Student: The target is an actinomycete protein of peptidase inhibitor family I36. Its site combines strands bearing arginines and aromatic residues with a glycine-rich loop.

Target: MKYRMAAAMALAAGTVLAGIASGPASASTAEDNERCQDATYPSVAFSHKVCVTFRGSGGANDVIRMNVNSFGRTGIGHWELFGPHGTISNSLDGEWKDRRHDWAGYQDSSFGDLWCAVFWRDGGGGSGYYRATPPVCVKSYYP

Starting antibody Fv: VH: QITLKESGPTLVKPTQTLTLTCTVSGFSLTEYGVHWIRQPPGKALEWLGVIFSDDDKFYNAAFMSRLTITKDNSKNQVVLTMNNMDPVDTATYYCARVGDGSAALHYWGQGTLVTVSS VL: DIQMTQSPSSLSASVGDRVTITCKASQDIEKRLAWYQQKPGKAPKLLIYDASKRATGVPDRFSGSGYGTDFTFTISSLQPEDIATYFCQQYLQLPSTFGQGTKLEIK

Folding the sequences together gives this model.
């Protein structure tokens, strides 16, 4: 088992209030803003949507939530959410069909950073996982 | 003893449908998937697709419009169907299985040469 | 898709020589790289998996190394029975992909 709980990172990021809720005076830069990216795949009968919630603060849009929605049967395995600093969260292993994985916390972000989800398909027989698809990503923007 | 063996016609005419059967022994199709790979004479191996133990499939996009993989767990058989065969599809076709704790292909069938010509 | 580029395409060596074949992935594949030996008319035989682990029954003269995008396969002392074509394969991401092969011959 290579992956570890990103939950501990989410708890550490729960102190976001000290760094972000600095002022409605910069409302155009301090507001939460969700952006999503859809993906469909010709090789399989599923699709998914990755959404990232940014909290702007004077020239930076830091990430405070991510989720991935699976539509259709993705398979047996798990979702990984990751960004430029590595893995953020792994979902539970199991059957993924019309299902969602969420993370809330805090991640520093710079313009152009990619915030991604990828499905790890169980190869069977204890053989490990494949990436069933390329990662699907949402790009950080300037507020 | 883990074995895989491909069987089916060795000569197919252009536009016809190829059907190959992989018969497995020494493991259960409810626990392991089966991969299909082909190799044109003198050329690189091409991965075609996989059918997983839970019956989910993944096809190489280059072939997915004419490729179907199915299985019958009780008969220990996996079936490859490829429509609209063309002379460029002449190749040796293999079925294979991953290892325990490894997604490399540890077990291969002997392969069957399929020639597509008029 | 992840492309696998092998070099050289062919190689001649003498018995007892150290032989090195390289494989480069177009994207980071971590250690999810295998090496296969294929003799004429036969199915590929797995030699190395996870970049460096020898499969059961594979002699010690065969080894592999690498991580990420650059991988090396080595035969420490070439034997006459090692004449074959050698292929790398990535299995991190579907579809799985193979290198074009290296044909190894005796001088």
């Amino acid at each position: 088992m290579k992956y570890r709980m990103a939950a501990a990172m989410a708890l550490a990021a729960g102190t976001v209030l000290a760094g972000i809720a600095s002022g409605p005076a910069s409302a155009s830069t301090a507001e939460d803003n969700e952006r999503c990216q859809d993906a469909t795949y010709p090789s399989v009968a599923f699709s998914h949507k990755v959404c990232v919630t940014f909290r702007g603060s004077g020239g930076a849009n830091d990430v405070i939530r991510m989720n991935v929605n699976s539509f259709g049967r993705t398979g047996i395995g798990h979702w990984e959410l990751f960004g430029p600093h590595g893995t953020i969260s792994n979902s539970l292993d199991g059957e993924w069909k019309d299902r969602r994985h969420d993370w809330a916390g805090y991640q520093d972000s710079s313009f152009g950073d990619l915030w991604c989800a990828v499905f790890w398909r169980d190869g069977g027989g204890g053989s490990g996982y494949y990436r069933a698809t390329p990662p699907v990503c949402v790009k950080s923007y300037y507020p | 003893q883990i074995t895989l063996k491909e069987s089916g016609p060795t000569l197919v005419k252009p536009t016809q449908t190829l059907t190959l059967t992989c018969t497995v022994s020494g493991f259960s199709l409810t626990e392991y998937g089966v991969h299909w790979i082909r190799q044109p004479p003198g050329k690189a191996l091409e991965w075609l697709g996989v059918i997983f133990s839970d019956d989910d499939k993944f096809y190489n996009a280059a072939f997915m419009s004419r490729l179907t993989i199915t299985k019958d767990n009780s008969k220990n058989q996996v079936v490859l169907t490829m429509n609209n065969m063309d002379p460029v599809d002449t190749a040796t076709y293999y079925c294979a299985r991953v290892g325990d704790g490894s997604a490399a292909l540890h077990y291969w069938g002997q392969g069957t040469l399929v020639t597509v010509s008029s | 898709d992840i492309q696998m580029t092998q070099s050289p395409s062919s190689l001649s060596a003498s018995v007892g020589d150290r032989v090195t074949i390289t494989c480069k992935a177009s994207q980071d594949i971590e250690k999810r790289l295998a090496w296969y030996q294929q003799k004429p008319g036969k199915a590929p035989k797995l030699l190395i998996y996870d970049a460096s682990k020898r499969a059961t029954g594979v002699p010690d003269r065969f080894s592999g190394s690498g991580y990420g995008t650059d991988f090396t396969f080595t035969i420490s002392s070439l034997q006459p029975e090692d004449i074959a074509t050698y292929f790398c394969q990535q299995y991190l991401q579907l579809p799985s992909t193979f290198g074009q092969g290296t044909k190894l011959e005796i001088k």

How should I read the mutants?

Tutor: All structures and changes in binding are computed, not measured. H: and L: mark the antibody's heavy and light chains, each numbered sequentially, and target residues have no prefix. Each mutant is made from and compared with the template, the best design so far.

Student: What does H:D54Y/H:V98E/L:L94I do?

Tutor: Predicted affinity is far lower. In the template, H:Asp54 in CDR-H2 forms salt bridges with Arg73 and Arg121, H:Val98 rests against Ser127, and L:Leu94 against Tyr130. Tyrosine cannot keep those bridges, but the mutant has no reliable placement, so the cause is uncertain.

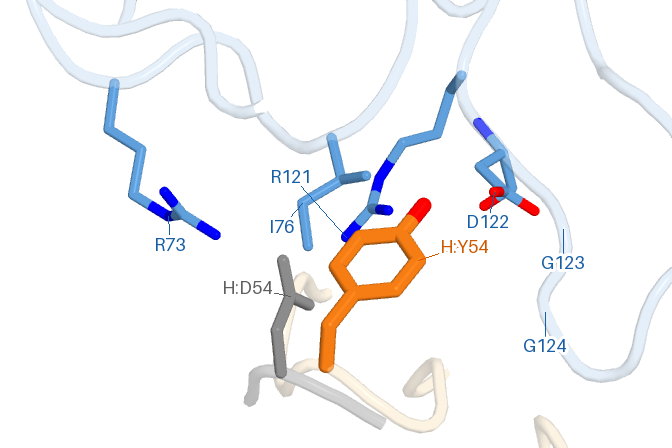
H:D54Y overlaid on the template's pose near Arg73 and Arg121, with the old side chain gray, the new orange and target residues blue. Throughout, dashed lines are the polar contacts of just the one model drawn; the text follows the consensus of the predictions, so the two can differ.

Student: And H:V98R/L:Q93R/L:L94V?

Tutor: It is predicted to bind far worse. L:Gln93 in CDR-L3 hydrogen-bonds to Arg131, which another arginine might repel, though the new complex is too uncertain to show this.

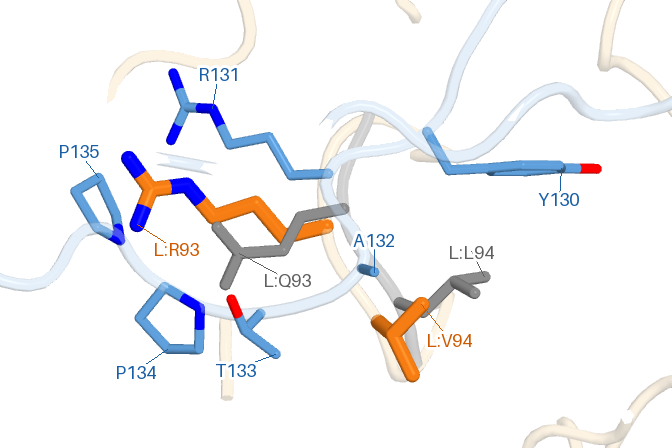
L:Q93R/L:L94V overlaid on the template's pose near Tyr130 and Arg131.

Student: What about H:D54K/L:L92Y?

Tutor: A large predicted loss, without a dependable structure. Lysine reverses the charge facing Arg73 and Arg121, a plausible cause. Replacing L:Leu92, which lies against Trp120, cannot be judged separately.

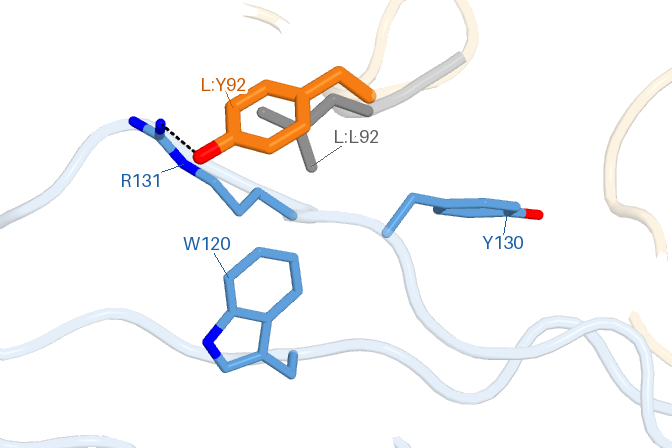
L:L92Y beside Trp120, Tyr130 and Arg131.

Student: How does H:A103N/L:R32F/L:Q93A fare?

Tutor: The modelled interface improves, and this becomes the template. In CDR-H3, H:Asn103 keeps alanine's contact with Tyr130 and adds hydrogen bonds to Ser127 and the Tyr129 backbone. A small amide probably suits this exposed backbone. The light-chain swaps give up their own hydrogen bonds to Tyr129 and Arg131, while L:Gln27 gains one to Arg131.

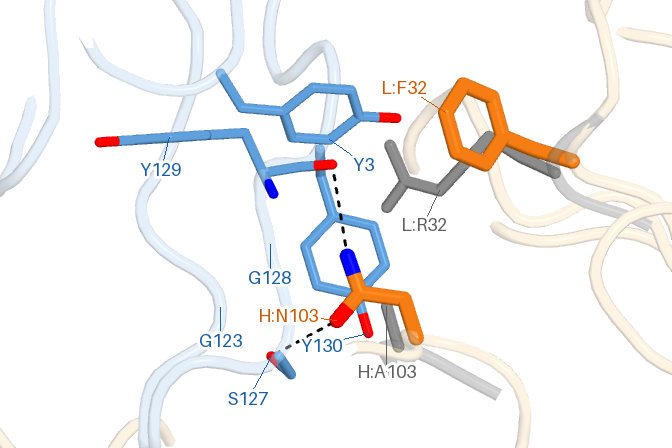
H:A103N/L:R32F with Ser127, Tyr129 and Tyr130.

Student: And H:D56I/L:F32R?

Tutor: Predicted affinity is higher, and both swaps carry forward. H:Ile56 still leans on Arg73 but lacks aspartate's salt bridges, while H:Asp54 trades its Arg73 bridge for hydrogen bonds to Arg73 and Ile76. Neither residue at L:32 makes a lasting contact here, so the resettling of CDR-H2 may be responsible.

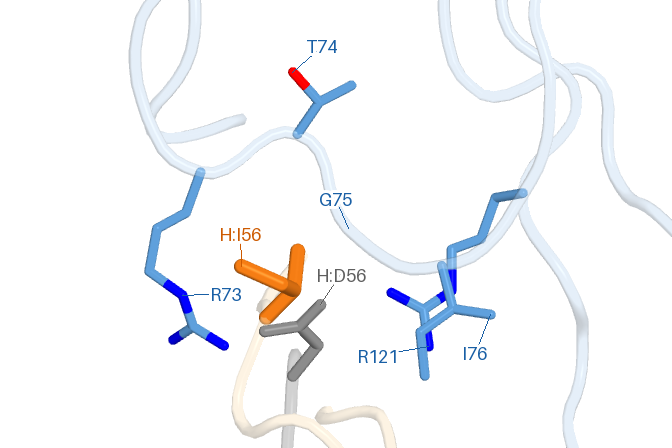
H:D56I near Arg73, Gly75 and Arg121.

Student: What comes of H:D100R/L:L92Y/L:A93Q?

Tutor: It is predicted to strengthen binding and becomes the template. L:Tyr92 keeps leucine's contacts and adds packing and a hydrogen bond with Arg131, as a ring bearing a hydroxyl can. L:Gln93 reaches beyond Arg131 to Thr133 and Pro134. H:Arg100 loses a backbone bond to Ser127 and only grazes Gly125, so the light chain seems the likelier source.

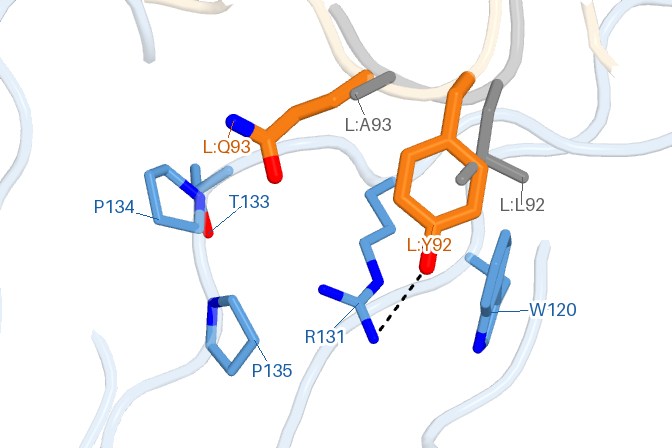
L:L92Y/L:A93Q with Trp120, Arg131, Thr133 and Pro134.

Student: And H:F52I/H:I56P/L:L94F?

Tutor: The modelled interface deteriorates sharply. H:Phe52 spans Arg121, Gly123 and Tyr130, whereas isoleucine reaches only Arg121. H:Pro56 loosens contact with Arg73 and Gly75, and L:Phe94 keeps leucine's partners. Lost CDR-H2 packing may explain it.

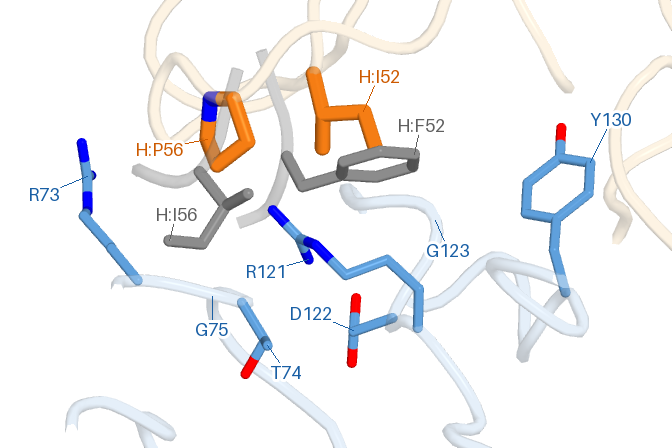
H:F52I/H:I56P near Arg73, Arg121 and Tyr130.

Student: What about H:F52Y/H:D54W?

Tutor: Predicted affinity is much lower, with no trustworthy pose. Tryptophan removes the charge paired with Arg121, and both swaps add bulk that may not fit.

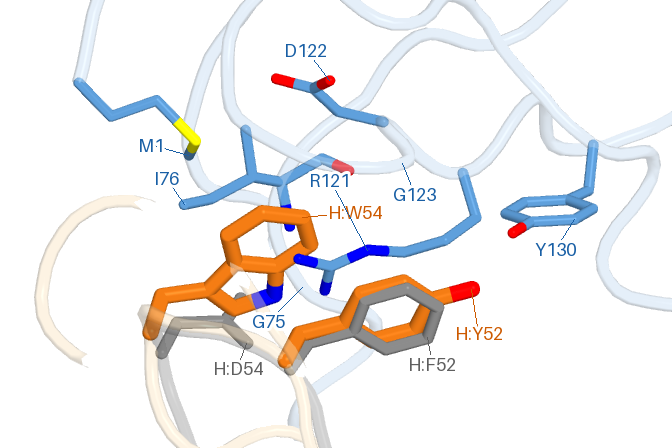
H:F52Y/H:D54W overlaid on the template's pose near Ile76, Arg121 and Tyr130.

Student: And H:E31Q/H:S53L/H:N103D?

Tutor: This is predicted to weaken binding greatly. H:Leu53 gains contact with Ile76, but H:Gln31 loses the backbone bond to Gly125, and H:Asp103 the bond to Tyr129. Unlike asparagine, aspartate has no side-chain hydrogen-bond donor, which may matter here.

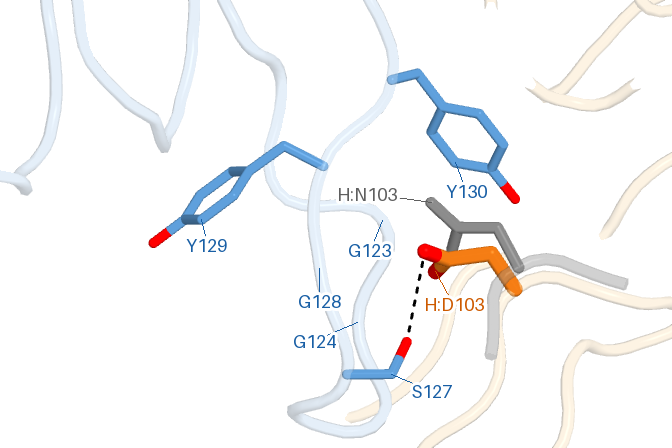
H:N103D beside Ser127, Tyr129 and Tyr130.

Student: How about H:I56Y/H:G99D/H:N103F?

Tutor: It is predicted to bind much worse. H:Phe103 lies along the glycine-rich loop without any of asparagine's hydrogen bonds, suggesting that packing cannot replace them. H:Tyr56 shifts to Phe46 and Arg121, while H:99 only brushes Ser127 either way.

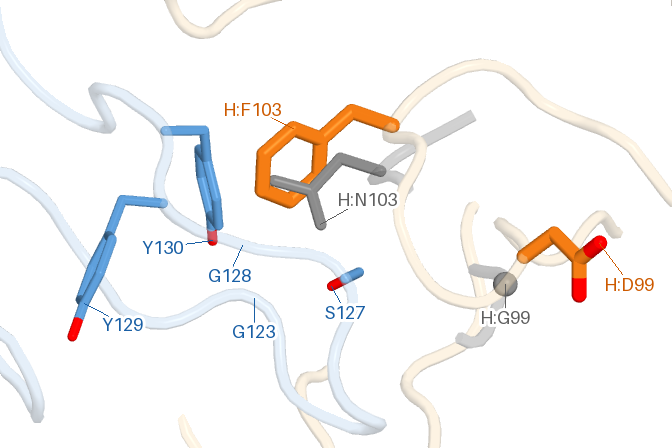
H:G99D/H:N103F with Gly123, Ser127 and Tyr130.

Student: And H:S102G/H:N103F/L:Y91D?

Tutor: The predicted loss is again large. The hydrogen bonds of H:Asn103 disappear, as does the backbone bond from H:Ser102 to Ser127. L:Asp91 hardly reaches Tyr130, where tyrosine makes close contact. Each could contribute.

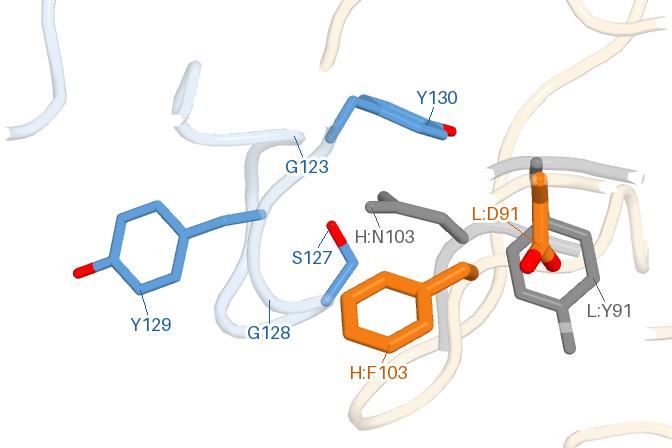
H:N103F/L:Y91D near Ser127, Tyr129 and Tyr130.

Student: What does L:Q93Y/L:L94N do?

Tutor: Predicted affinity is lower. L:Tyr93 keeps glutamine's partners. L:Asn94 gains hydrogen bonds to Tyr130 and Ala132 but loses leucine's backbone pairing with Arg131, and H:His35 releases Tyr130. The new bonds may not repay the cost of burying a polar group.

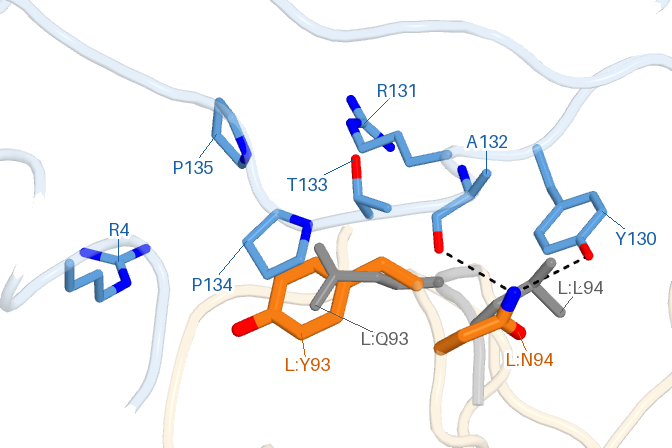
L:Q93Y/L:L94N beside Tyr130, Arg131 and Ala132.

Student: And H:D54L/L:Y91M?

Tutor: It is predicted to bind far worse and cannot be placed reliably. Leucine is close to aspartate in size but cannot pair with Arg121, hinting that polarity matters. However, the L:Tyr91 ring against Tyr130 goes too.

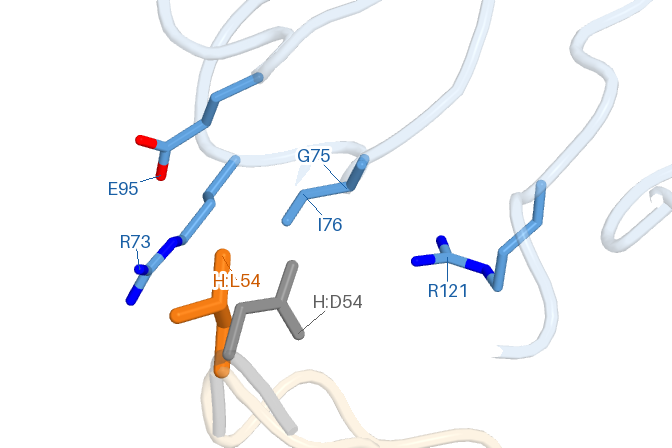
H:D54L near Arg73, Ile76 and Arg121.

Student: What about H:V98R/H:N103F/L:Y92L?

Tutor: The modelled interface deteriorates severely. H:Arg98 leaves Ser127 to bond with the Gly123 and Gly124 backbone. That apparently cannot offset losing the H:Asn103 hydrogen bonds, the L:Tyr92 side-chain hold on Arg131 and the H:Glu31 contacts with Gly125.

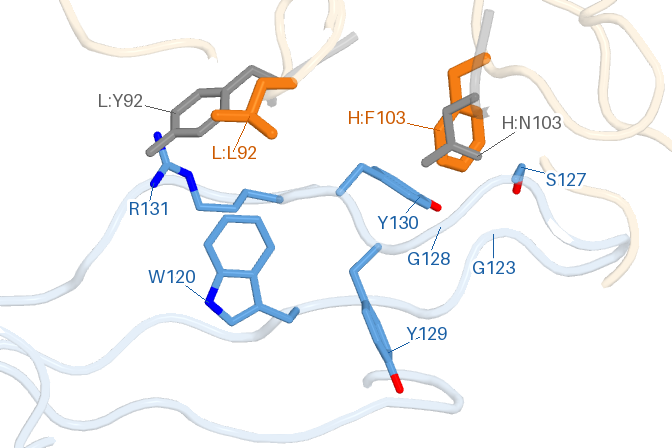
H:N103F/L:Y92L with Trp120, Ser127, Tyr130 and Arg131.

Student: And H:E31V/L:Q93E?

Tutor: Predicted affinity is about the same, so the template stays. H:Val31 keeps the Gly125 bond, which uses only backbone atoms. L:Glu93 gains a salt bridge with Arg131 but leaves Thr133 and Pro134, perhaps an even trade.

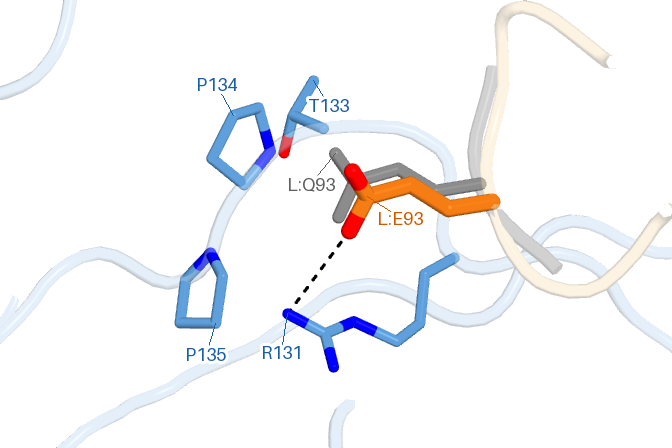
L:Q93E beside Arg131, Thr133 and Pro134.

Student: How does H:I56D/L:R32F fare?

Tutor: Predicted binding is essentially unchanged, and the template stays. H:Asp56 regains salt bridges with Arg73 and Arg121, while L:Phe32 lacks the Tyr129 backbone bond that arginine makes in this template. Since this undoes an earlier predicted gain, the pair's value seems to depend on its surroundings.

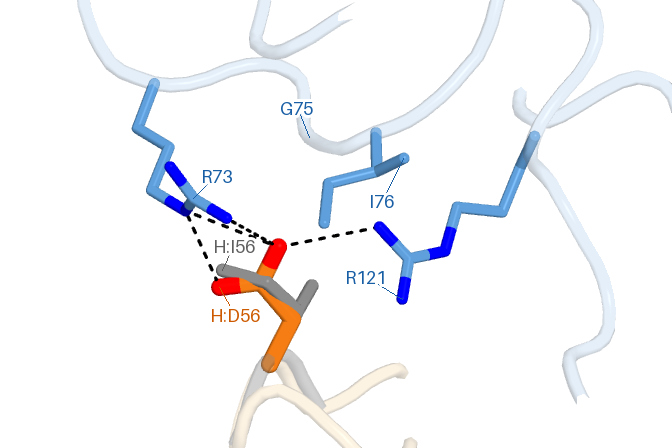
H:I56D near Arg73 and Arg121, with the template overlaid on the mutant's pose.

Student: And H:I56D/L:Y91H/L:Y92L?

Tutor: It is predicted to weaken binding. The H:Asp56 bridges return, but L:His91 scarcely meets Tyr130, and L:Leu92 lacks tyrosine's extra hydrogen bond to Arg131. As the previous mutant tolerates H:Asp56, the lost tyrosines are the likelier cause.

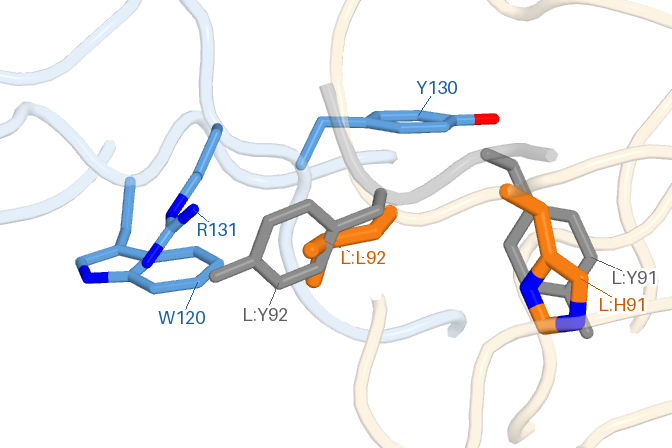
L:Y91H/L:Y92L with Trp120, Tyr130 and Arg131.

Student: Which design is best overall?

Tutor: The one carrying H:D56I/H:D100R/H:A103N/L:L92Y, with L:Arg32 and L:Gln93 back to their starting identities. It is predicted to bind far better than the start, with a confidently modelled interface.

Final design: VH: QITLKESGPTLVKPTQTLTLTCTVSGFSLTEYGVHWIRQPPGKALEWLGVIFSDDIKFYNAAFMSRLTITKDNSKNQVVLTMNNMDPVDTATYYCARVGRGSNALHYWGQGTLVTVSS VL: DIQMTQSPSSLSASVGDRVTITCKASQDIEKRLAWYQQKPGKAPKLLIYDASKRATGVPDRFSGSGYGTDFTFTISSLQPEDIATYFCQQYYQLPSTFGQGTKLEIK

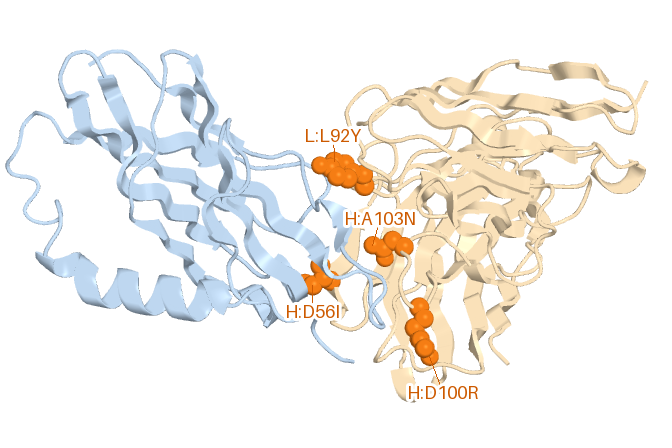
The final complex, with the target pale blue, the binder pale orange and side chains that differ from the start as orange spheres.

Student: So what does this target want from a binder?

Tutor: The predictions favor a small acid at H:54 facing Arg121, with phenylalanine beside it at H:52. They favor asparagine at H:103, hydrogen-bonding to Ser127 and Tyr129 while the CDR-H3 backbone pairs with the glycine-rich loop. In CDR-L3 they favor tyrosines at L:91 and L:92 and leucine at L:94, covering Trp120, Tyr130 and Arg131. H:31, H:56 and L:93 allow some variety.

Because the swaps come in groups, these assignments are inferences. The predicted losses argue against removing the H:54 acid, putting phenylalanine or aspartate at H:103, placing a charge at H:98, or stripping away the rings around Tyr130.